The starting design is a nanobody (VHH) directed at a DUF3764 family protein from an Ignavibacteriota bacterium. Residues are numbered sequentially along each chain, not by an antibody scheme.

Target sequence: MITIVFSHGVKDFTEWKKVYDANAEHRAKAGVNVTGLYQSVDDPNMVTIIGNVPSVEDFNNFNSDPELISEMQKAGVTGIPEVKILNKVE

Starting nanobody: DVQLQASGGGSVQAGGSLRLSCVASQNSFRLLTMGWYRQVPGSQRERVALILFGYAEYAGSVEGRFTISRDNAKNSIYLQMNNLKPEDSAVYYCRAERNGAYWGQGTQVTVSS

This is the structural model for those sequences.
Amino acid sequence: MITIVFSHGVKDFTEWKKVYDANAEHRAKAGVNVTGLYQSVDDPNMVTIIGNVPSVEDFNNFNSDPELISEMQKAGVTGIPEVKILNKVE
Amino acid sequence: DVQLQASGGGSVQAGGSLRLSCVASQNSFRLLTMGWYRQVPGSQRERVALILFGYAEYAGSVEGRFTISRDNAKNSIYLQMNNLKPEDSAVYYCRAERNGAYWGQGTQVTVSS
Repeated sequence: MITIVFSHGVKDFTEWKKVYDANAEHRAKAGVNVTGLYQSVDDPNMVTIIGNVPSVEDFNNFNSDPELISEMQKAGVTGIPEVKILNKVE
Repeated sequence: DVQLQASGGGSVQAGGSLRLSCVASQNSFRLLTMGWYRQVPGSQRERVALILFGYAEYAGSVEGRFTISRDNAKNSIYLQMNNLKPEDSAVYYCRAERNGAYWGQGTQVTVSS
């Protein structure tokens, strides 16, 4: 089990959030367990997702799905994400 | 370490197209932020395009004309450059980021008017 911190911009948080919520079962089937969803204090359209996945390989497979990428881009995700892949220590 | 080999440069007339390729030697290729940079003599390297997974980002000067893509099976990224202009002439560098930056050797692109 590893922790992912995944950040990206969106054009409009409210519209993006609708698509994010609609993909909850897709995330669950991939073993993605979101533990928190955050907005930057300086920019509500700068989103950070913190969650757990079974492995780095599972994370890569989830994020390589072209239908997911297309849906996120249509939902207004901007630019490339910033990603941290972490082992929990405590 | 990541070793990067770039190819596909050459000379082309304005309005023409070129496709650059960059092959990475690393098994964890899919975790890398990959990209293309270019440099004209006397200037700093400038970012042309970035890709992570299937998400892409472009410099404004090339958006709509250039397309970055990734082939995970071949550990490669590509830059399709269409409607080339003389100002696109530069040495193009492939870059990878993981725990620091890794650079390929440059490939020269020359666009004549």

The nanobody sits on the target mainly through CDR2. Its Y55 lies against target I69, M72, Q73, V77, I80 and P81, and its F53 against F59 and N63. Binder L50, L52 and E57 meet the target loop at I80, P81 and G79, respectively. In CDR1, L31 touches target V56, N60 and I85, while R30 rests on N60 and hydrogen-bonds to N61. This design is the initial lead. All structures and outcomes here are model predictions, untested by experiment.

## Design 1: L31Y/F53L

What L31Y/F53L does is reduce predicted binding. Y31 keeps the leucine's partners, and L53 adds target F6 to F59 and N63. Binder L52 also reaches I80 and V83, but R30 loses its hydrogen bond to N61. The added contacts bring no benefit, and the lead stands.

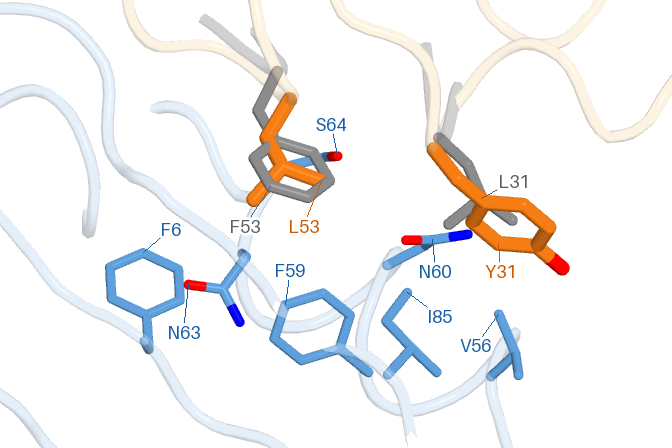
F53L and L31Y near target F6, V56, F59, N60 and N63, with old side chains in gray, new ones in orange and target residues in blue. Each close-up shows one of several predicted models, with close polar atoms joined by dashes; a bond that most other predictions lack is treated as absent in the text.

## Design 2: L31N/Y55V

Modeling suggests that, with L31N/Y55V, the binder loses affinity. N31 gains a hydrogen bond to target N60 but gives up V56. V55 reaches only G79 and P81, leaving the hydrophobic group of I69, M72, V77 and I80. New contacts from neighboring residues, including a G54 backbone hydrogen bond to target Q73, apparently cannot make up for these losses.

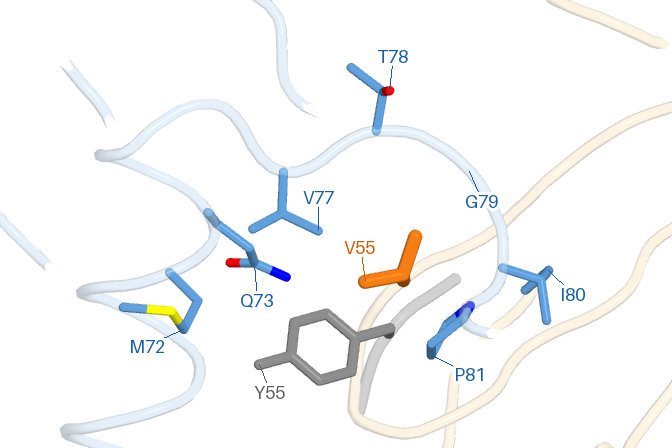
Y55V beside target M72, Q73, V77, G79, I80 and P81.

## Design 3: R30H/G54T/A56G

Predicted binding for R30H/G54T/A56G is far weaker than for the current lead, and no reliable pose emerges. R30 had supplied the bond to target N61, whereas G54 and A56 only grazed the target. Exchanging glycines may disturb the CDR2 backbone, but the three effects cannot be separated.

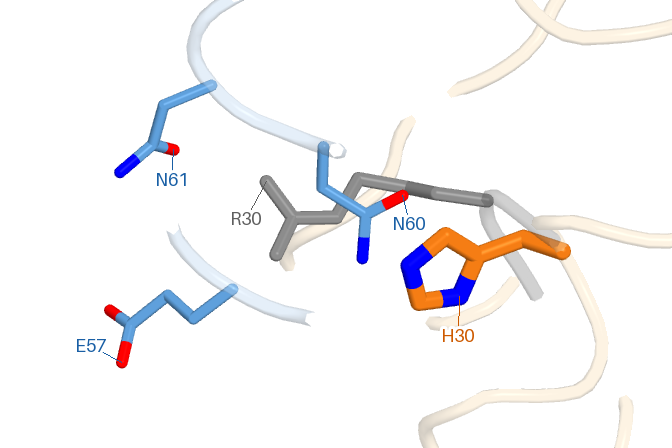
R30H near target E57, N60 and N61.

## Design 4: T33W/L50W

T33W/L50W sharply reduces predicted binding, leaving the binder's placement uncertain. Both original residues face target I80, T33 only marginally. Two indole rings may be too bulky to fit beside that loop.

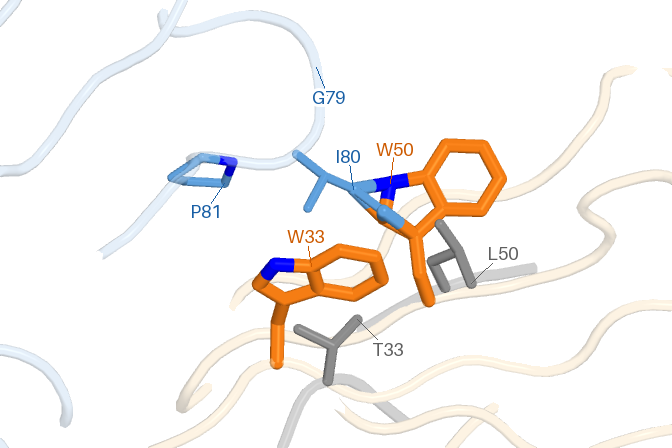
L50W and T33W near target G79, I80 and P81.

## Design 5: R30Q/E57D

With R30Q/E57D, the modeled binder retains about the same affinity. Q30 still rests on target N60 but lacks the bond to N61, which therefore seems dispensable. The shorter D57 keeps both the negative charge and the G79 contact. The pair is not carried forward.

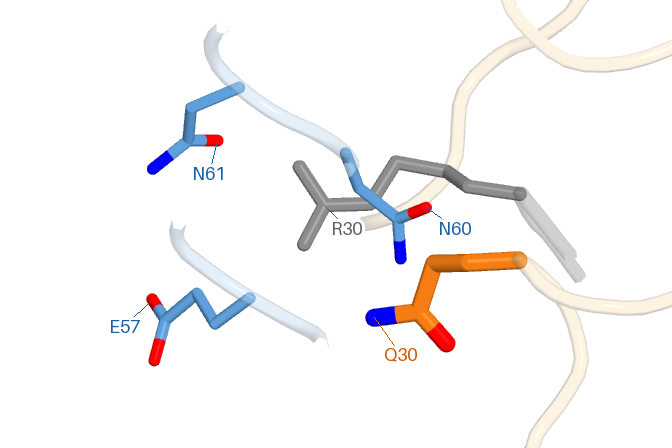
R30Q near target E57, N60 and N61.

## Design 6: L50Y/G54D

Against the current lead, L50Y/G54D is expected to bind much more weakly, and it yields no dependable complex. Tyrosine enlarges the side chain facing target I80, and aspartate puts a charge where glycine lay near I69 and Q73. Either could disrupt the fit.

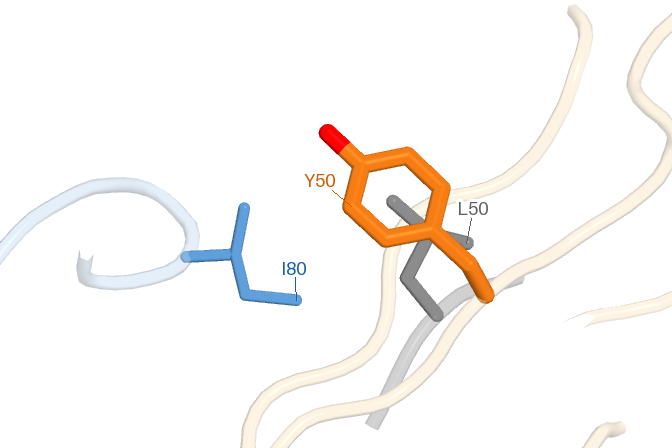
L50Y beside target I80.

## Design 7: I51Y/F53P

The computed effect of I51Y/F53P is a large loss of binding, with no well-defined pose. I51 had little contact with target I80, so tyrosine may act through the nanobody's own packing. Proline removes the ring that met target F59 and N63 and also restricts the CDR2 backbone.

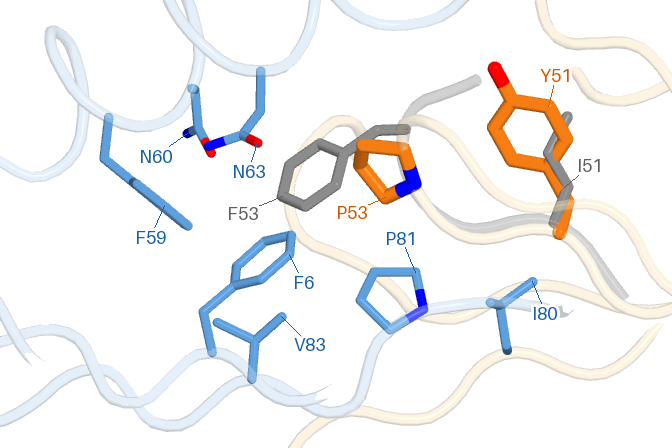
F53P and I51Y, laid onto the earlier design's pose, near target F6, F59, N63, I80 and P81.

## Design 8: F53E/Y55N

Modeling indicates that F53E/Y55N costs the binder much of its affinity. No pose can be trusted, but the chemistry suggests a cause. Charged and polar side chains replace both aromatics that covered target F59, I69, M72 and V77, and they are poor partners for that nonpolar surface.

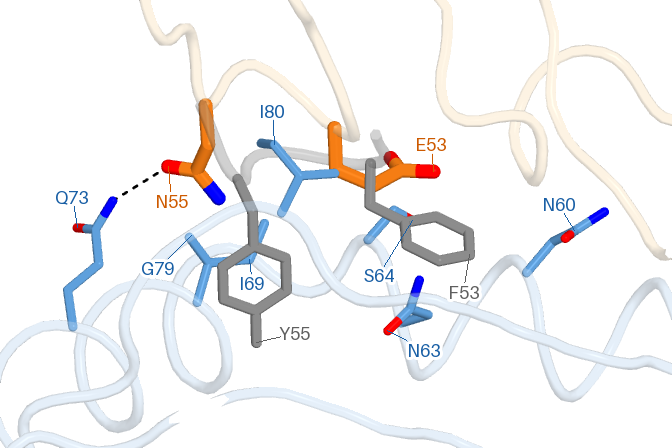
Y55N and F53E near target N60, N63, I69, Q73 and I80.

## Design 9: L52F/F53M/Y55W

Predicted binding for L52F/F53M/Y55W is stronger than for the current lead. F52 keeps target P81 and adds V83, while the flexible M53 keeps F59 and N63 and adds N60. W55 retains all the tyrosine's partners except Q73, reaches F6 and hydrogen-bonds to N63. Binder R30 loses its bond to N61.

Tryptophan plausibly suits this site because it combines a broad nonpolar face with a ring NH donor, although no substitution is isolated here. All three are carried into the new lead.

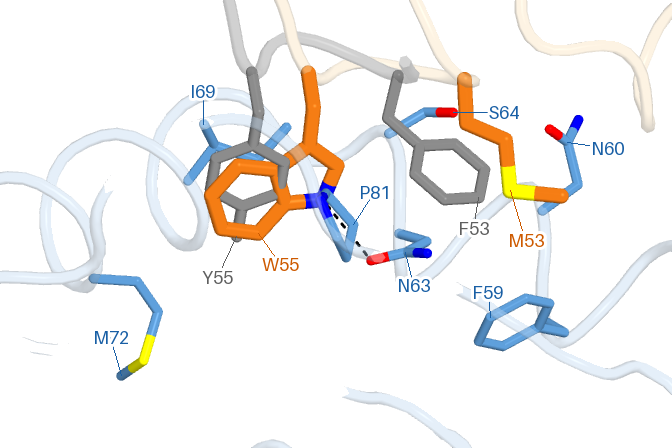
Y55W and F53M among target F59, N60, N63, I69, M72 and P81.

## Design 10: L50A/E57D

What L50A/E57D does is boost predicted binding. A50 only brushes target I80, where leucine made firm contact, and D57 stays on G79. E57D was part of a neutral pair in design 5, which hints that the smaller residue at 50 helps, perhaps by letting CDR2 settle. The contacts at these two positions do not themselves explain the gain.

This becomes the current lead. In it, binder F52 also touches target F59, G54 forms a backbone-to-backbone hydrogen bond with N63, and L31 keeps only V56.

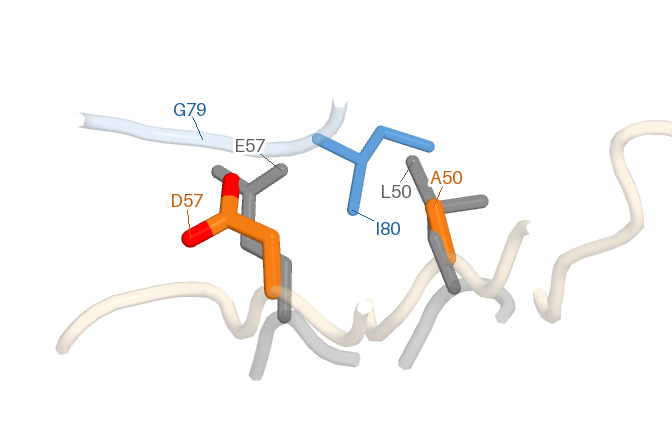
E57D and L50A beside target G79 and I80.

## Design 11: F52Y/A56S

With F52Y/A56S, modeled affinity falls steeply. Y52 hydrogen-bonds to target N63 and keeps P81 and V83, but loses F59. S56, like the alanine, hardly engages the target. The G54 backbone bond to N63 and the W55 contact with F6 both disappear, so the tyrosine hydroxyl may be displacing a better arrangement around N63.

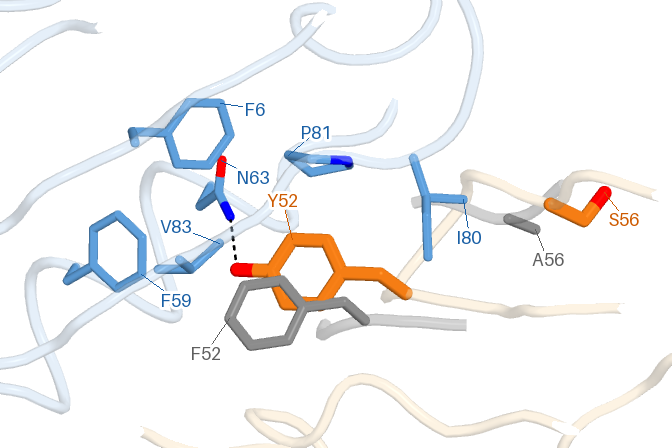
F52Y and A56S near target F6, F59, N63, I80, P81 and V83.

## Design 12: G54E/D57Q

Binding of G54E/D57Q is likely to be far weaker than that of the current lead, and the model finds no convincing pose. Glutamate adds a charged side chain where the binder backbone closely approached target N63. Glutamine removes the charge next to G79.

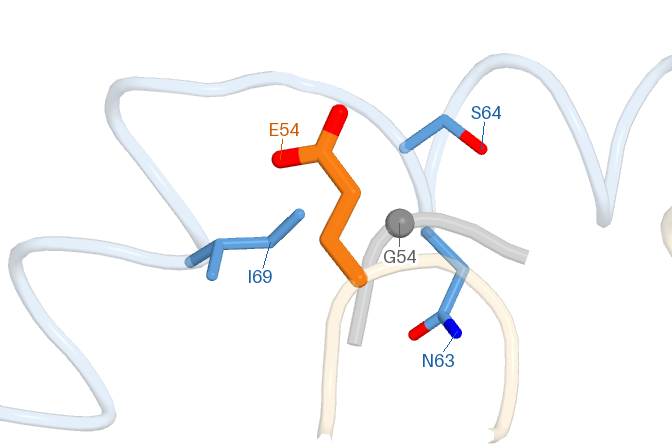
G54E near target N63, S64 and I69.

## Design 13: L31Y/M53V

L31Y/M53V greatly reduces predicted binding. Y31 touches target V56, as leucine did. V53 keeps N60 and N63 but trades F59 for S64, and the G54 backbone bond is lost. A short, branched side chain probably cannot reach F59 as methionine does, though L31Y may contribute to the decline.

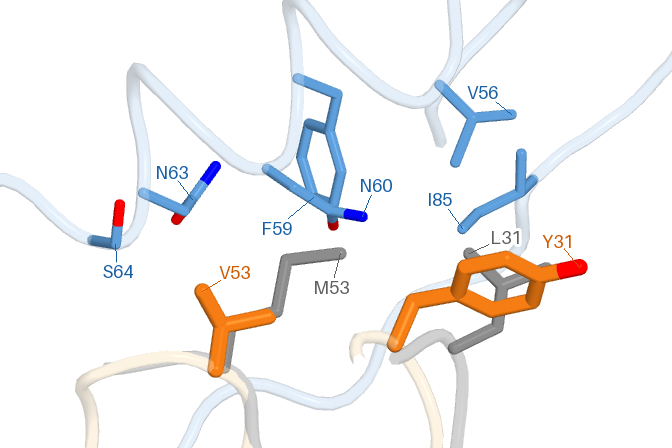
M53V and L31Y near target V56, F59, N60, N63 and S64.

## Design 14: M53L/G54M/D57E

Modeling suggests a large loss of affinity with M53L/G54M/D57E, and the binder shifts on the target. L53 keeps only N63, M54 meets I69 in place of the backbone bond, and E57 touches G79 and I80. W55 loses both I69 and its bond to N63, as though M54 crowds it. New L31 contacts with target F59, N60 and I85 do not compensate.

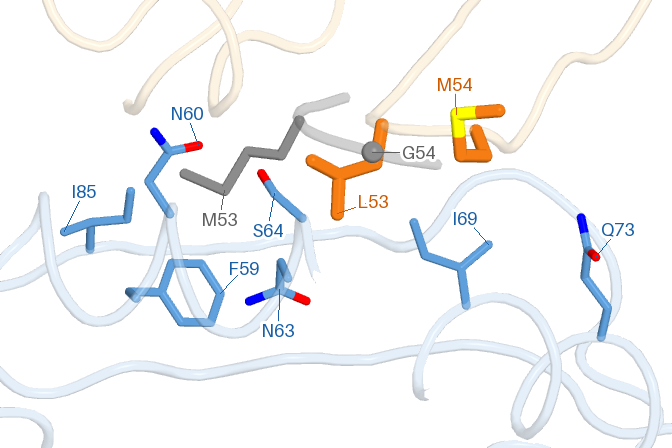
M53L and G54M near target F59, N60, N63, I69 and Q73.

## Design 15: A50V/G54Y

Predicted binding for A50V/G54Y is far below that of the current lead, with no credible placement. Valine restores some bulk beside target I80, and tyrosine puts a large ring at the tight approach to N63. Crowding at either site is plausible.

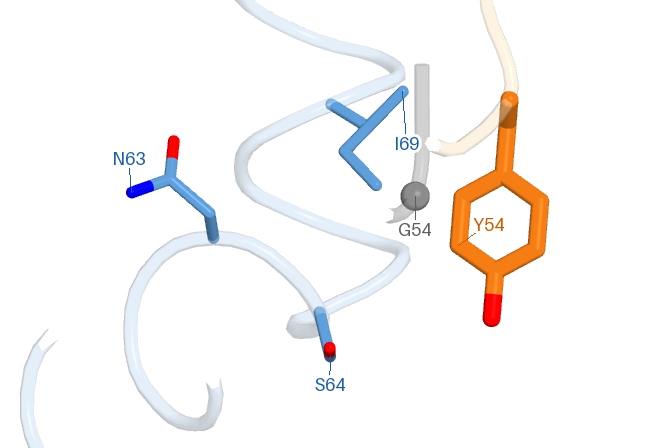
G54Y near target N63, S64 and I69.

## Design 16: G54E/D57G

The expected effect of G54E/D57G is much weaker binding, again without a reliable pose. Glycine removes the side chain that lay on target G79. The result matches design 12, pointing to the shared G54E, although both designs also lose D57.

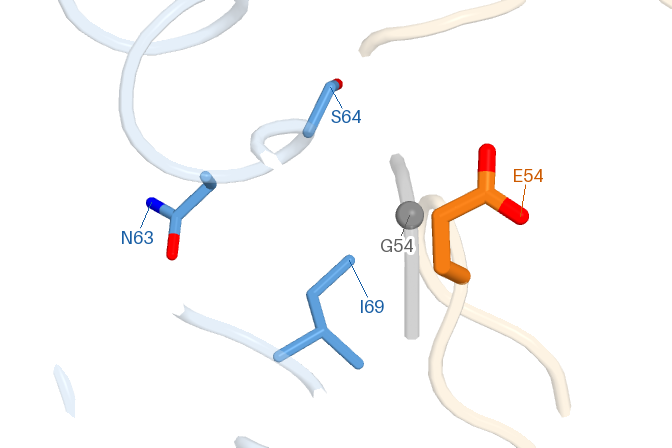
G54E beside target N63, S64 and I69.

## Design 17: S28N/A101V

With S28N/A101V, the modeled binder gains affinity. Neither position 28 in CDR1 nor 101 in CDR3 contacts the target consistently, before or after substitution. The contacts leave the gain unexplained, though an indirect effect on loop shape is possible. Both substitutions are kept.

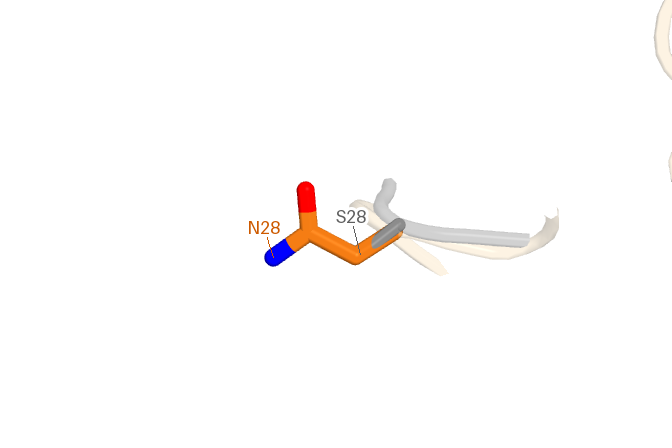
S28N, with no target residue close enough to be drawn.

## The resulting design

Design 17 is the best overall, combining S28N/L50A/L52F/F53M/Y55W/E57D/A101V. It is predicted to bind far better than the starting design, with a confidently modeled interface.

Final nanobody: DVQLQASGGGSVQAGGSLRLSCVASQNNFRLLTMGWYRQVPGSQRERVAAIFMGWADYAGSVEGRFTISRDNAKNSIYLQMNNLKPEDSAVYYCRAERNGVYWGQGTQVTVSS

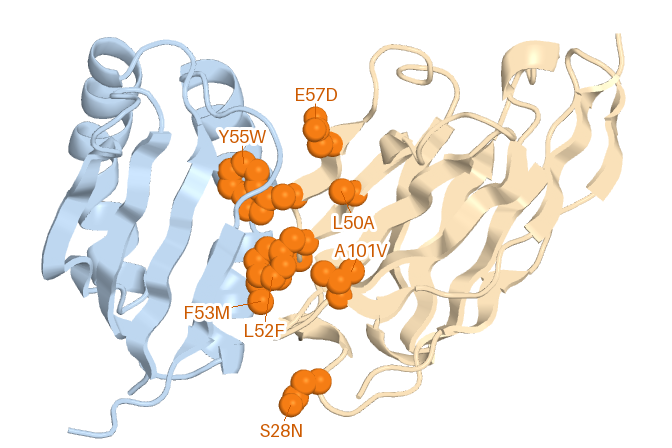
The whole final complex, with the target in pale blue, the binder in pale orange and side chains that differ from the start as orange spheres.

## What the target favors

The predictions favor an interface carried by binder positions 52 to 55. Position 55 suits a large aromatic, with tryptophan covering target F6, I69, M72, V77, I80 and P81 and hydrogen-bonding to N63. Position 52 suits a nonpolar ring against F59 and V83, and 53 a flexible hydrophobic chain spanning F59, N60 and N63. Glycine at 54 lets the backbone bond to N63. Every design replacing it fares far worse, though always alongside other substitutions.

At the edges, the favored design has a small residue at 50, aspartate at 57 against target G79, leucine at 31 against V56, and R98 in CDR3 hydrogen-bonded to the backbone of I85. Because the substitutions came in groups, these preferences are inferences. They argue against bulk at 50, any side chain at 54, a hydroxyl on the ring at 52, and short or polar residues at 53 and 55.